Biochemist: The target is DnaJ homolog subfamily B member 9, with this sequence: PHTTSPLLSRKDFYKILGVAPESNEDEIKKAYRKMALKFHPDKNSDADAEDKFKEIAEAYEILTDPKKRSIYDQFGEEGEK

The starting nanobody, numbered sequentially along its chain, is: QVQLQESGGGLVQAGGSLRLSCAASGSTSGITRMGWYRQAPGKQRELVAAISDDGSTKYANSVKGRFTISRDNAANTVYLQMNSLKPEDTAVYYCNVIRLNSDDLYLQYWGQGTQVTVSS

In silico complex, binder last:
């Protein structure tokens, strides 16, 4: 049988939020609340805060919408788009 | 949900000026930060300017002294006055908003973008 190679350059939304792939919506929301506050561009002066906040917010949007999450889990970030 | 409507883009000669506007509608309570990002072909989206609810502003180094951000809190509208435009300012400009919702979550919203083209 043919094994599928890992997708290179693919964002891992679970890793971005620091949660397990089997995490439920409440766990994802809890992780997001913490990360969004940490990297909020008005509260964090690091040069990359805007970019990190953007990534965190995208991960949250995808993983907390059941339709988008199902597509992401099946096809990855490319399928979501 | 927040809907963002940009306007004011277009074609302008180098040295010219444009004023971008972005009106927020929908669930607009709790907007804490409004701003503009831009994305030129083949480049990543980058911050141009942002303004917080306390009036604090931030600008990319490449636009300081030429661009001015302002907001009308009553109208939930952010403006970008762009003076002394250069061809390298050519990009799609995106309105961006951060809102604190009723669950105490900071959420981010984007507009559809407005094209700014600066010809030499």
């Amino acid at each position: 049988p043919h094994t599928t190679s890992p997708l290179l350059s693919r964002k891992d939304f679970y890793k971005i939020l620091g949660v397990a792939p089997e995490s439920n919506e409440d766990e994802i929301k809890k992780a997001y609340r913490k990360m969004a506050l940490k990297f909020h561009p008005d509260k964090n002066s690091d040069a990359d805060a805007e970019d990190k906040f953007k990534e965190i917010a995208e991960a949250y949007e995808i993983l907390t919408d059941p339709k988008k999450r199902s597509i992401y889990d099946q096809f990855g970030e490319e399928g979501e788009k | 949900q927040v809907q963002l409507q940009e306007s004011g883009g277009g074609l302008v000669q180098a040295g010219g000026s444009l004023r971008l506007s972005c009106a927020a509608s929908g669930s607009t309570s709790g907007i804490t930060r409004m701003g503009w990002y831009r994305q030129a072909p083949g480049k990543q989206r980058e911050l141009v300017a942002a303004i917080s609810d306390d009036g604090s502003t931030k600008y990319a180094n490449s636009v300081k002294g030429r661009f001015t951000i302002s907001r009308d809190n009553a109208a939930n509208t952010v403006y970008l006055q762009m003076n002394s435009l250069k061809p390298e300012d050519t990009a799609v400009y995106y309105c961006n908003v951060i809102r604190l919702n009723s669950d105490d979550l900071y959420l981010q919203y984007w507009g559809q973008g407005t094209q700014v083209t600066v010809s030499s």

Structural biologist: Every structure and binding outcome here comes from computation rather than experiment.

Biochemist: The first trial is Y106R, in the binder's CDR3. Tyr106 lies against the target's His40, Lys43 and Phe53, and its backbone hydrogen-bonds to target Tyr32. Is it worth making?

Structural biologist: Probably not; binding is predicted to fall sharply. The variant has no reliable pose. Arginine gives up the aromatic ring and brings a positive charge near Lys43, and either could be costly.

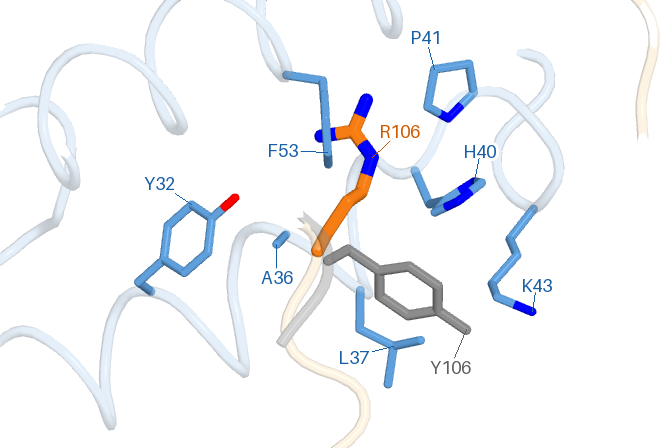
Y106R laid onto the earlier pose near target Tyr32, His40, Lys43 and Phe53, with the old side chain gray, the new one orange and target residues blue. Here and below, any dashes link polar atoms that lie close in one sampled model; some don't hold up in repeat predictions, and the text doesn't count them.

Biochemist: Would Y106N, replacing that same tyrosine, tighten or loosen the grip?

Structural biologist: Loosen it greatly, the prediction says, again without a dependable pose. Asparagine is neutral, so charge cannot explain both results. The shared loss is the ring against His40 and Phe53.

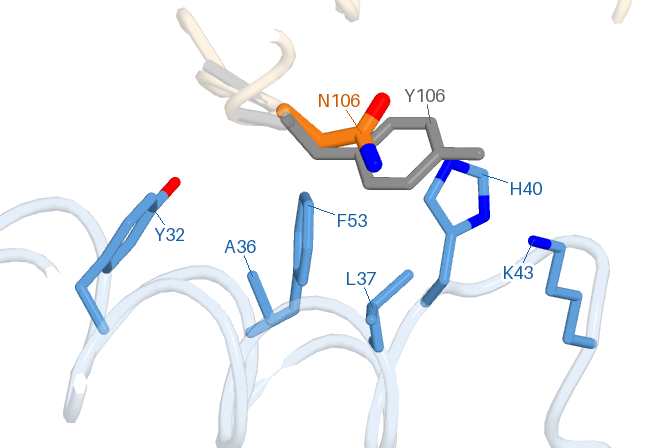
Y106N beside target Tyr32, His40, Lys43 and Phe53.

Biochemist: Gln108, also in CDR3, rests on target Phe53 and Ala57. Is Q108I expected to increase affinity?

Structural biologist: No, a decrease is expected, and the binder's placement becomes uncertain. Isoleucine is more hydrophobic, but it branches close to the backbone and may fit poorly against this helix.

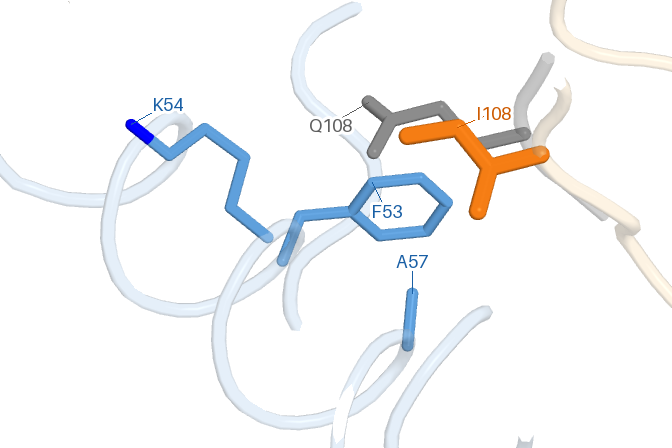
Q108I beside target Phe53, Lys54 and Ala57.

Biochemist: Ser52 in CDR2 hydrogen-bonds to target Asp42. I claim the S52H variant and the working design bind about equally. True or false?

Structural biologist: False; the variant is predicted to bind far worse, with no trustworthy pose. A histidine ring may be too bulky for the space beside Asp42.

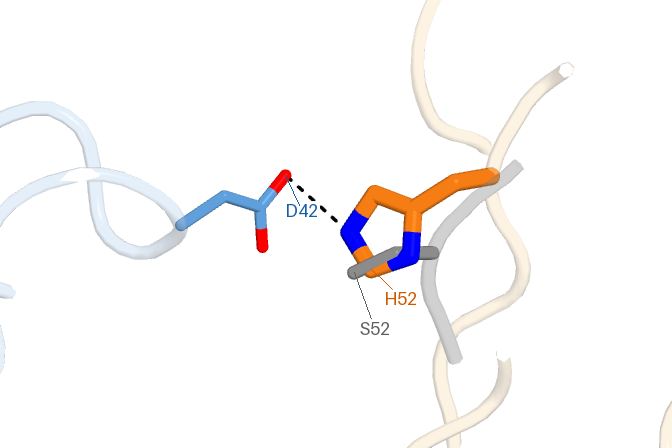
S52H beside target Asp42.

Biochemist: Ile98 in CDR3 nestles against target His40, Pro41 and Phe53. Is I98F worthwhile?

Structural biologist: Probably not; a large drop in binding is predicted. The complex is too uncertain to read, but I suspect this niche needs isoleucine's particular shape, which a flat ring cannot supply.

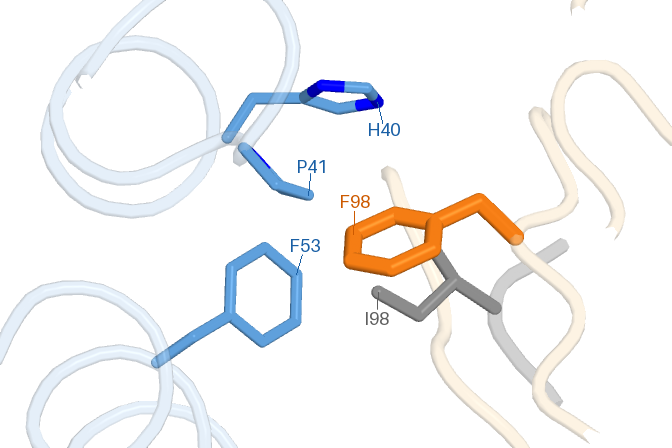
I98F beside target His40, Pro41 and Phe53.

Biochemist: The binder's Arg33, in CDR1, leans on target Pro41 and Asp42 and forms salt bridges with Asp42 and Glu50. Does R33K tighten or loosen the hold?

Structural biologist: It loosens the predicted hold considerably, leaving no convincing pose. Lysine keeps the charge, so the site probably depends on arginine's reach and its broad guanidinium group, which can donate several hydrogen bonds.

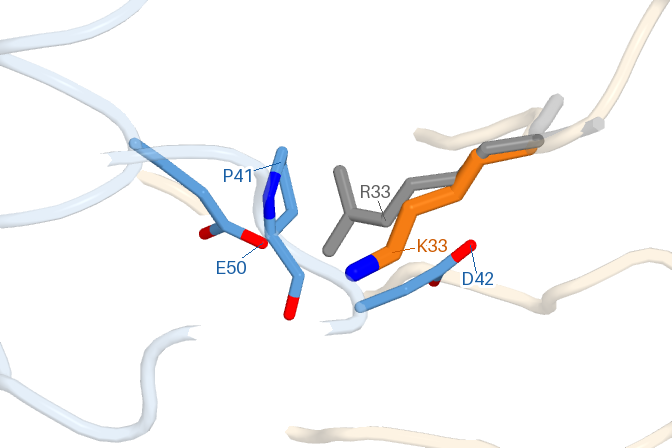
R33K beside target Pro41, Asp42 and Glu50.

Biochemist: Next come R99G and D104G together, in CDR3. Arg99 has no lasting contact with the target, and Asp104 only grazes the target's Arg33. Should affinity rise?

Structural biologist: Yes, an increase is expected, and this becomes the working design. Neither glycine adds a contact, but binder Thr32 gains a hydrogen bond to target His40, and binder Leu105 reaches target Tyr60. Glycine's flexibility may let the loop settle better, though neither substitution can be credited alone.

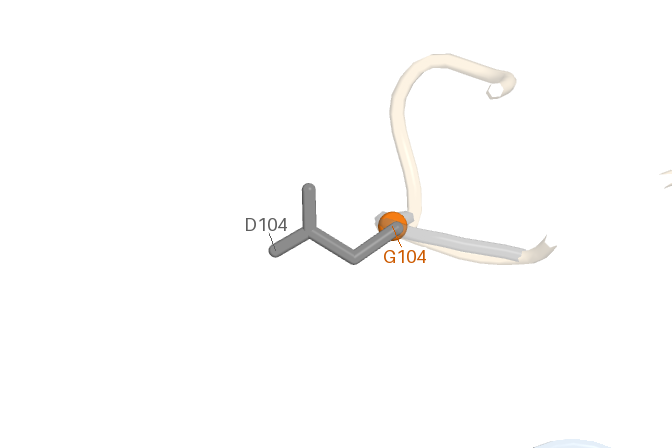
D104G, with no target residue close enough to draw.

Biochemist: Now R33D with I98Q, replacing the binder's arginine by target Asp42 and Glu50 and its isoleucine by His40, Pro41 and Phe53. Binding stays about equal: true or false?

Structural biologist: False; predicted binding is far weaker, and no pose is credible. Aspartate would face acidic residues, and glutamine would put a polar group in a largely nonpolar niche. Either could be responsible.

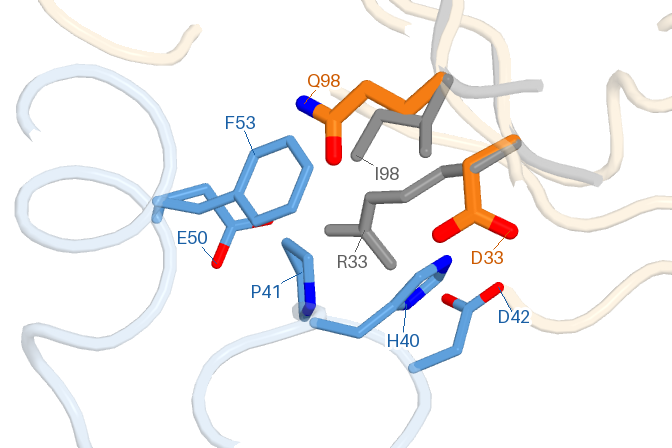
R33D and I98Q laid onto the earlier pose near target His40, Pro41, Asp42, Glu50 and Phe53.

Biochemist: Thr28 in CDR1 makes no consistent contact with the target. Is T28I worth having?

Structural biologist: Probably not; binding is predicted to fall. Isoleucine makes no consistent contact either, so the contacts don't explain the loss.

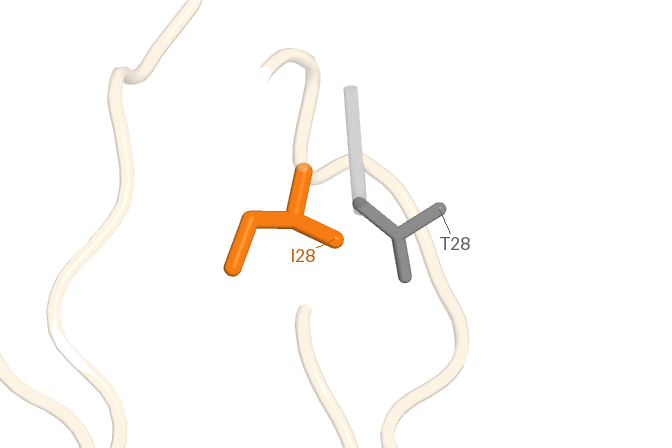
T28I, with the old binder laid onto the new pose and no target residue close enough to draw.

Biochemist: What would R33T do to the grip, replacing the binder's salt-bridging arginine near target Asp42 and Glu50?

Structural biologist: Loosen it severely in the model, with no secure pose. Threonine is short and neutral, so it presumably cannot engage those carboxylates as arginine does.

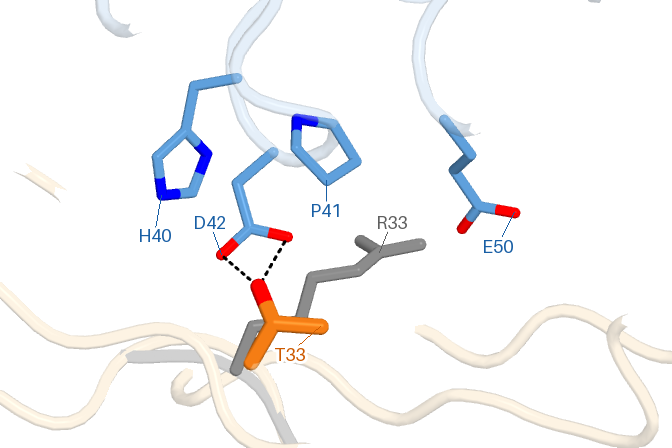
R33T beside target His40, Pro41, Asp42 and Glu50.

Biochemist: Is I98L, at the binder's contact with target His40, Pro41 and Phe53, expected to raise affinity?

Structural biologist: No, a steep decrease is expected, and the pose is unresolved. Leucine matches isoleucine in size and is similarly hydrophobic, which suggests the position of the branch matters.

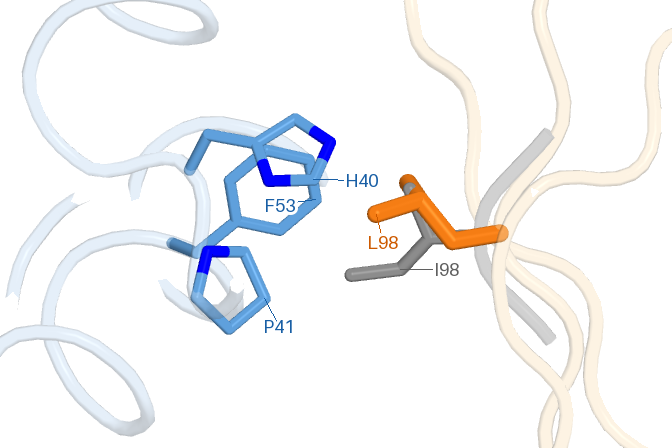
I98L beside target His40, Pro41 and Phe53.

Biochemist: R33K returns, now with the two glycines present, again replacing the arginine facing target Asp42 and Glu50. Would you accept that it binds about as well as the working design?

Structural biologist: No, it is predicted to bind far worse and still lacks a reliable pose. The altered CDR3 apparently does not ease the need for arginine.

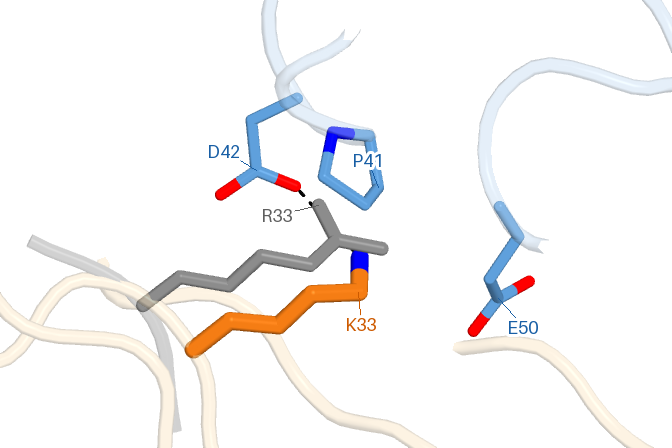
R33K beside target Pro41, Asp42 and Glu50.

Biochemist: How about Q108M, where the binder's glutamine meets target Phe53 and Ala57? Worth it?

Structural biologist: Probably, yes. A gain in binding is predicted, and the working design takes it on. Methionine keeps both contacts and adds target Lys54, while binder Gly104 gains a backbone hydrogen bond to target Arg33. Unbranched like glutamine but nonpolar, methionine can probably drape along the helix in a way isoleucine cannot.

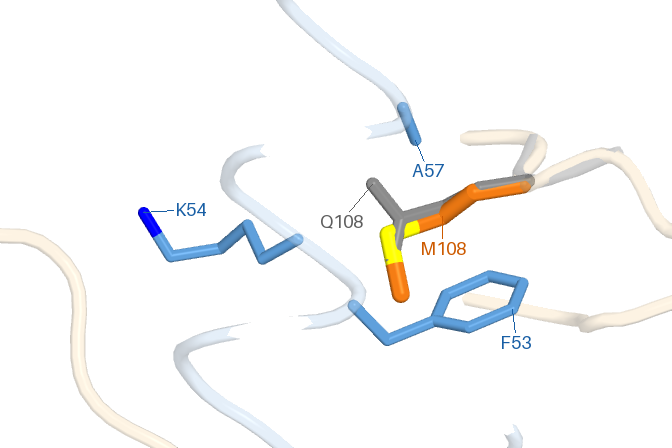
Q108M beside target Phe53, Lys54 and Ala57.

Biochemist: Leu107 in CDR3 now sits against target Tyr32 and Tyr60. Tighter or looser with L107I?

Structural biologist: Tighter, by prediction, so it joins the working design. Isoleucine touches the same tyrosines, and the differences lie elsewhere. Binder Thr32 settles against His40, Leu105 gains target Tyr32, and binder Arg33 trades packing against Asp42 for a backbone hydrogen bond to it. Tyr106 loses Lys43. The shifted branch may subtly reseat the loop.

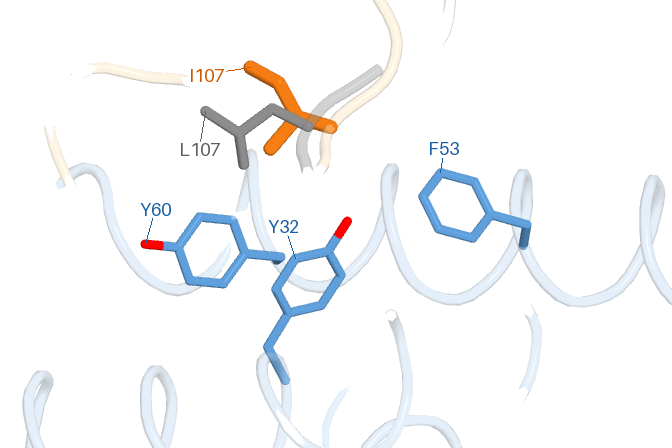
L107I beside target Tyr32, Phe53 and Tyr60.

Biochemist: Asp103 in CDR3 lies against target Lys29 and forms a salt bridge with it. Do you expect D103G to improve affinity?

Structural biologist: No, I expect a large decrease. Glycine makes a backbone hydrogen bond to target Arg33, but the Lys29 contact is gone. Binder Arg33 swaps its backbone bond to Asp42 for a salt bridge and touches Pro41, while Thr32 loses its packing with His40 and Ile107 loses target Tyr32. The Lys29 charge pair probably anchors the loop.

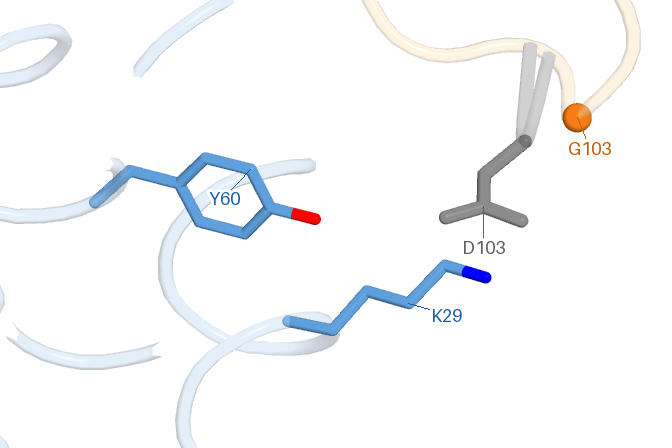
D103G with target Lys29 and Tyr60.

Biochemist: Take Y106L with I107V. Tyr106 now contacts target Leu37, His40 and Phe53, with its backbone bond to Tyr32, and Ile107 touches Tyr32 and Tyr60. True or false: binding is about unchanged?

Structural biologist: False; it is modelled as far weaker. Valine keeps both tyrosines, and leucine keeps the backbone bond but loses all the ring's packing. Binder Thr32 also loses its packing with His40, and binder Arg33 its backbone bond to Asp42. I suspect the missing ring, though valine's share cannot be separated.

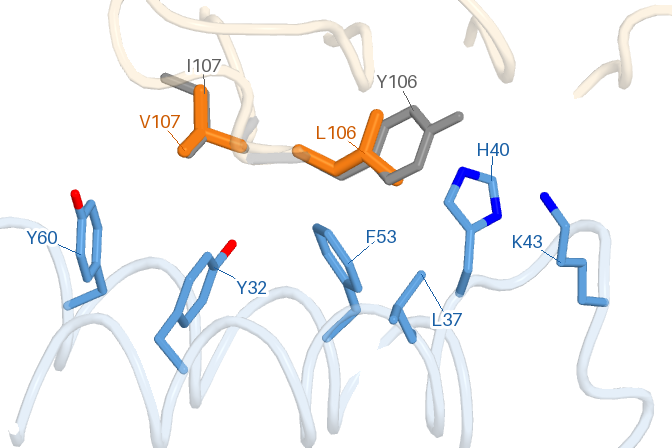
Y106L and I107V beside target Tyr32, Leu37, His40, Phe53 and Tyr60.

Biochemist: Is it worth combining L105M with Y106W? Leu105 touches the target's Lys29, Tyr32, Arg33 and Tyr60, and Tyr106 sits by Leu37, His40 and Phe53.

Structural biologist: Probably not; predicted binding drops a long way. Methionine keeps leucine's partners, while tryptophan exchanges Leu37 for Lys43. Binder Thr32 loses His40 altogether, and binder Arg33 trades its backbone bond for packing and a salt bridge at Asp42, plus contact with Pro41. The larger ring may displace CDR1, but methionine could contribute too.

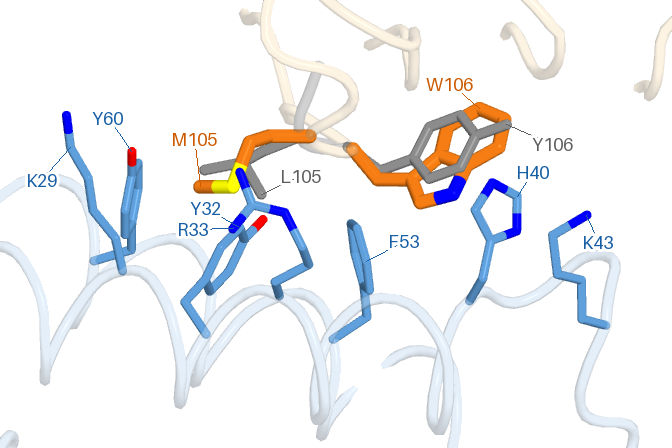
L105M and Y106W beside target Lys29, Tyr32, Arg33, His40, Lys43, Phe53 and Tyr60.

Biochemist: Ser52 now rests against target Asp42, and Met108 against Phe53, Lys54 and Ala57. Would S52A with M108F strengthen or weaken the grip?

Structural biologist: Weaken it, according to the prediction. Alanine only brushes Asp42, and phenylalanine keeps Phe53 and Lys54 but loses Ala57. The missing hydroxyl, the stiffer ring or both may be at fault.

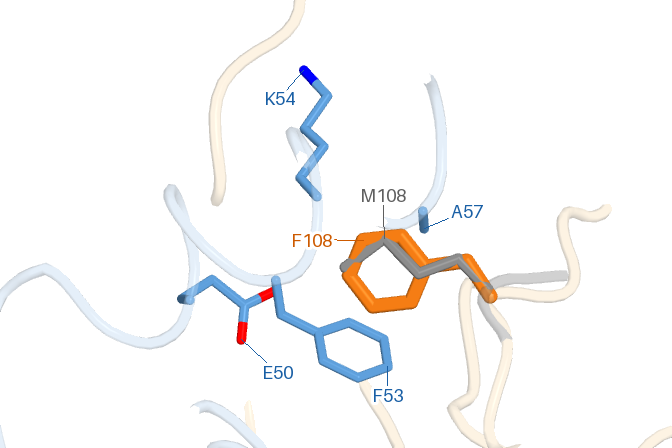
M108F beside target Glu50, Phe53, Lys54 and Ala57.

Biochemist: Binder Thr32 touches and hydrogen-bonds to target His40, and Ile98 contacts His40, Pro41 and Phe53. Is T32R with I98M expected to increase affinity?

Structural biologist: No, a large decrease is expected. Both positions lose His40: arginine just skims Asp42, and methionine keeps only Pro41 and Phe53. Binder Arg33 loses its backbone bond to Asp42, Tyr106 loses Leu37, and framework Trp110 loses Lys54. Releasing His40 may unsettle the wider interface, though neither substitution is isolated.

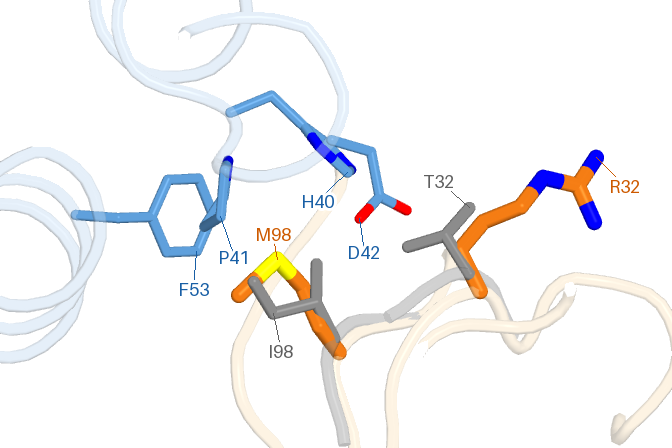
T32R and I98M beside target His40, Pro41, Asp42 and Phe53.

Biochemist: Which design comes out best overall?

Structural biologist: The one carrying R99G, D104G, L107I and Q108M. It is predicted to bind far better than the start, with a confidently modelled interface. Its sequence is: QVQLQESGGGLVQAGGSLRLSCAASGSTSGITRMGWYRQAPGKQRELVAAISDDGSTKYANSVKGRFTISRDNAANTVYLQMNSLKPEDTAVYYCNVIGLNSDGLYIMYWGQGTQVTVSS

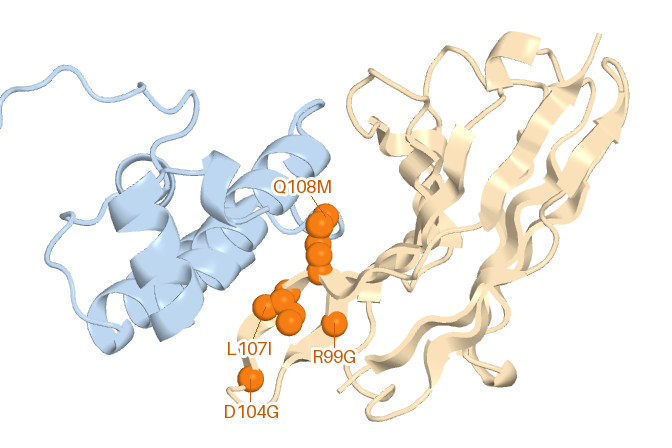
The whole final complex, with the target pale blue, the binder pale orange and side chains that differ from the start as orange spheres.

Biochemist: So what does this target want from a binder?

Structural biologist: The predictions favor a close fit around target His40, Pro41 and Phe53, supplied by the binder's Ile98 and Tyr106, with Thr32 hydrogen-bonding to His40. They favor opposite charges on either side: binder Arg33 for target Glu50, and Asp103 for target Lys29. A small serine at binder position 52 suits target Asp42.

Along the helices they favor nonpolar side chains: Leu105 and Ile107 against target Tyr32 and Tyr60, and flexible Met108 across Phe53, Lys54 and Ala57. Framework Tyr37, Leu47 and Trp110 add support at target Glu50 and Lys54, and glycines at binder positions 99 and 104 are favored as a pair.

They argue against removing either charged anchor, adding bulk at 52, putting isoleucine at 28 or 108, or replacing Tyr106. Even swaps that look conservative, such as lysine for the binder's Arg33 or leucine for Ile98, carry a large predicted cost.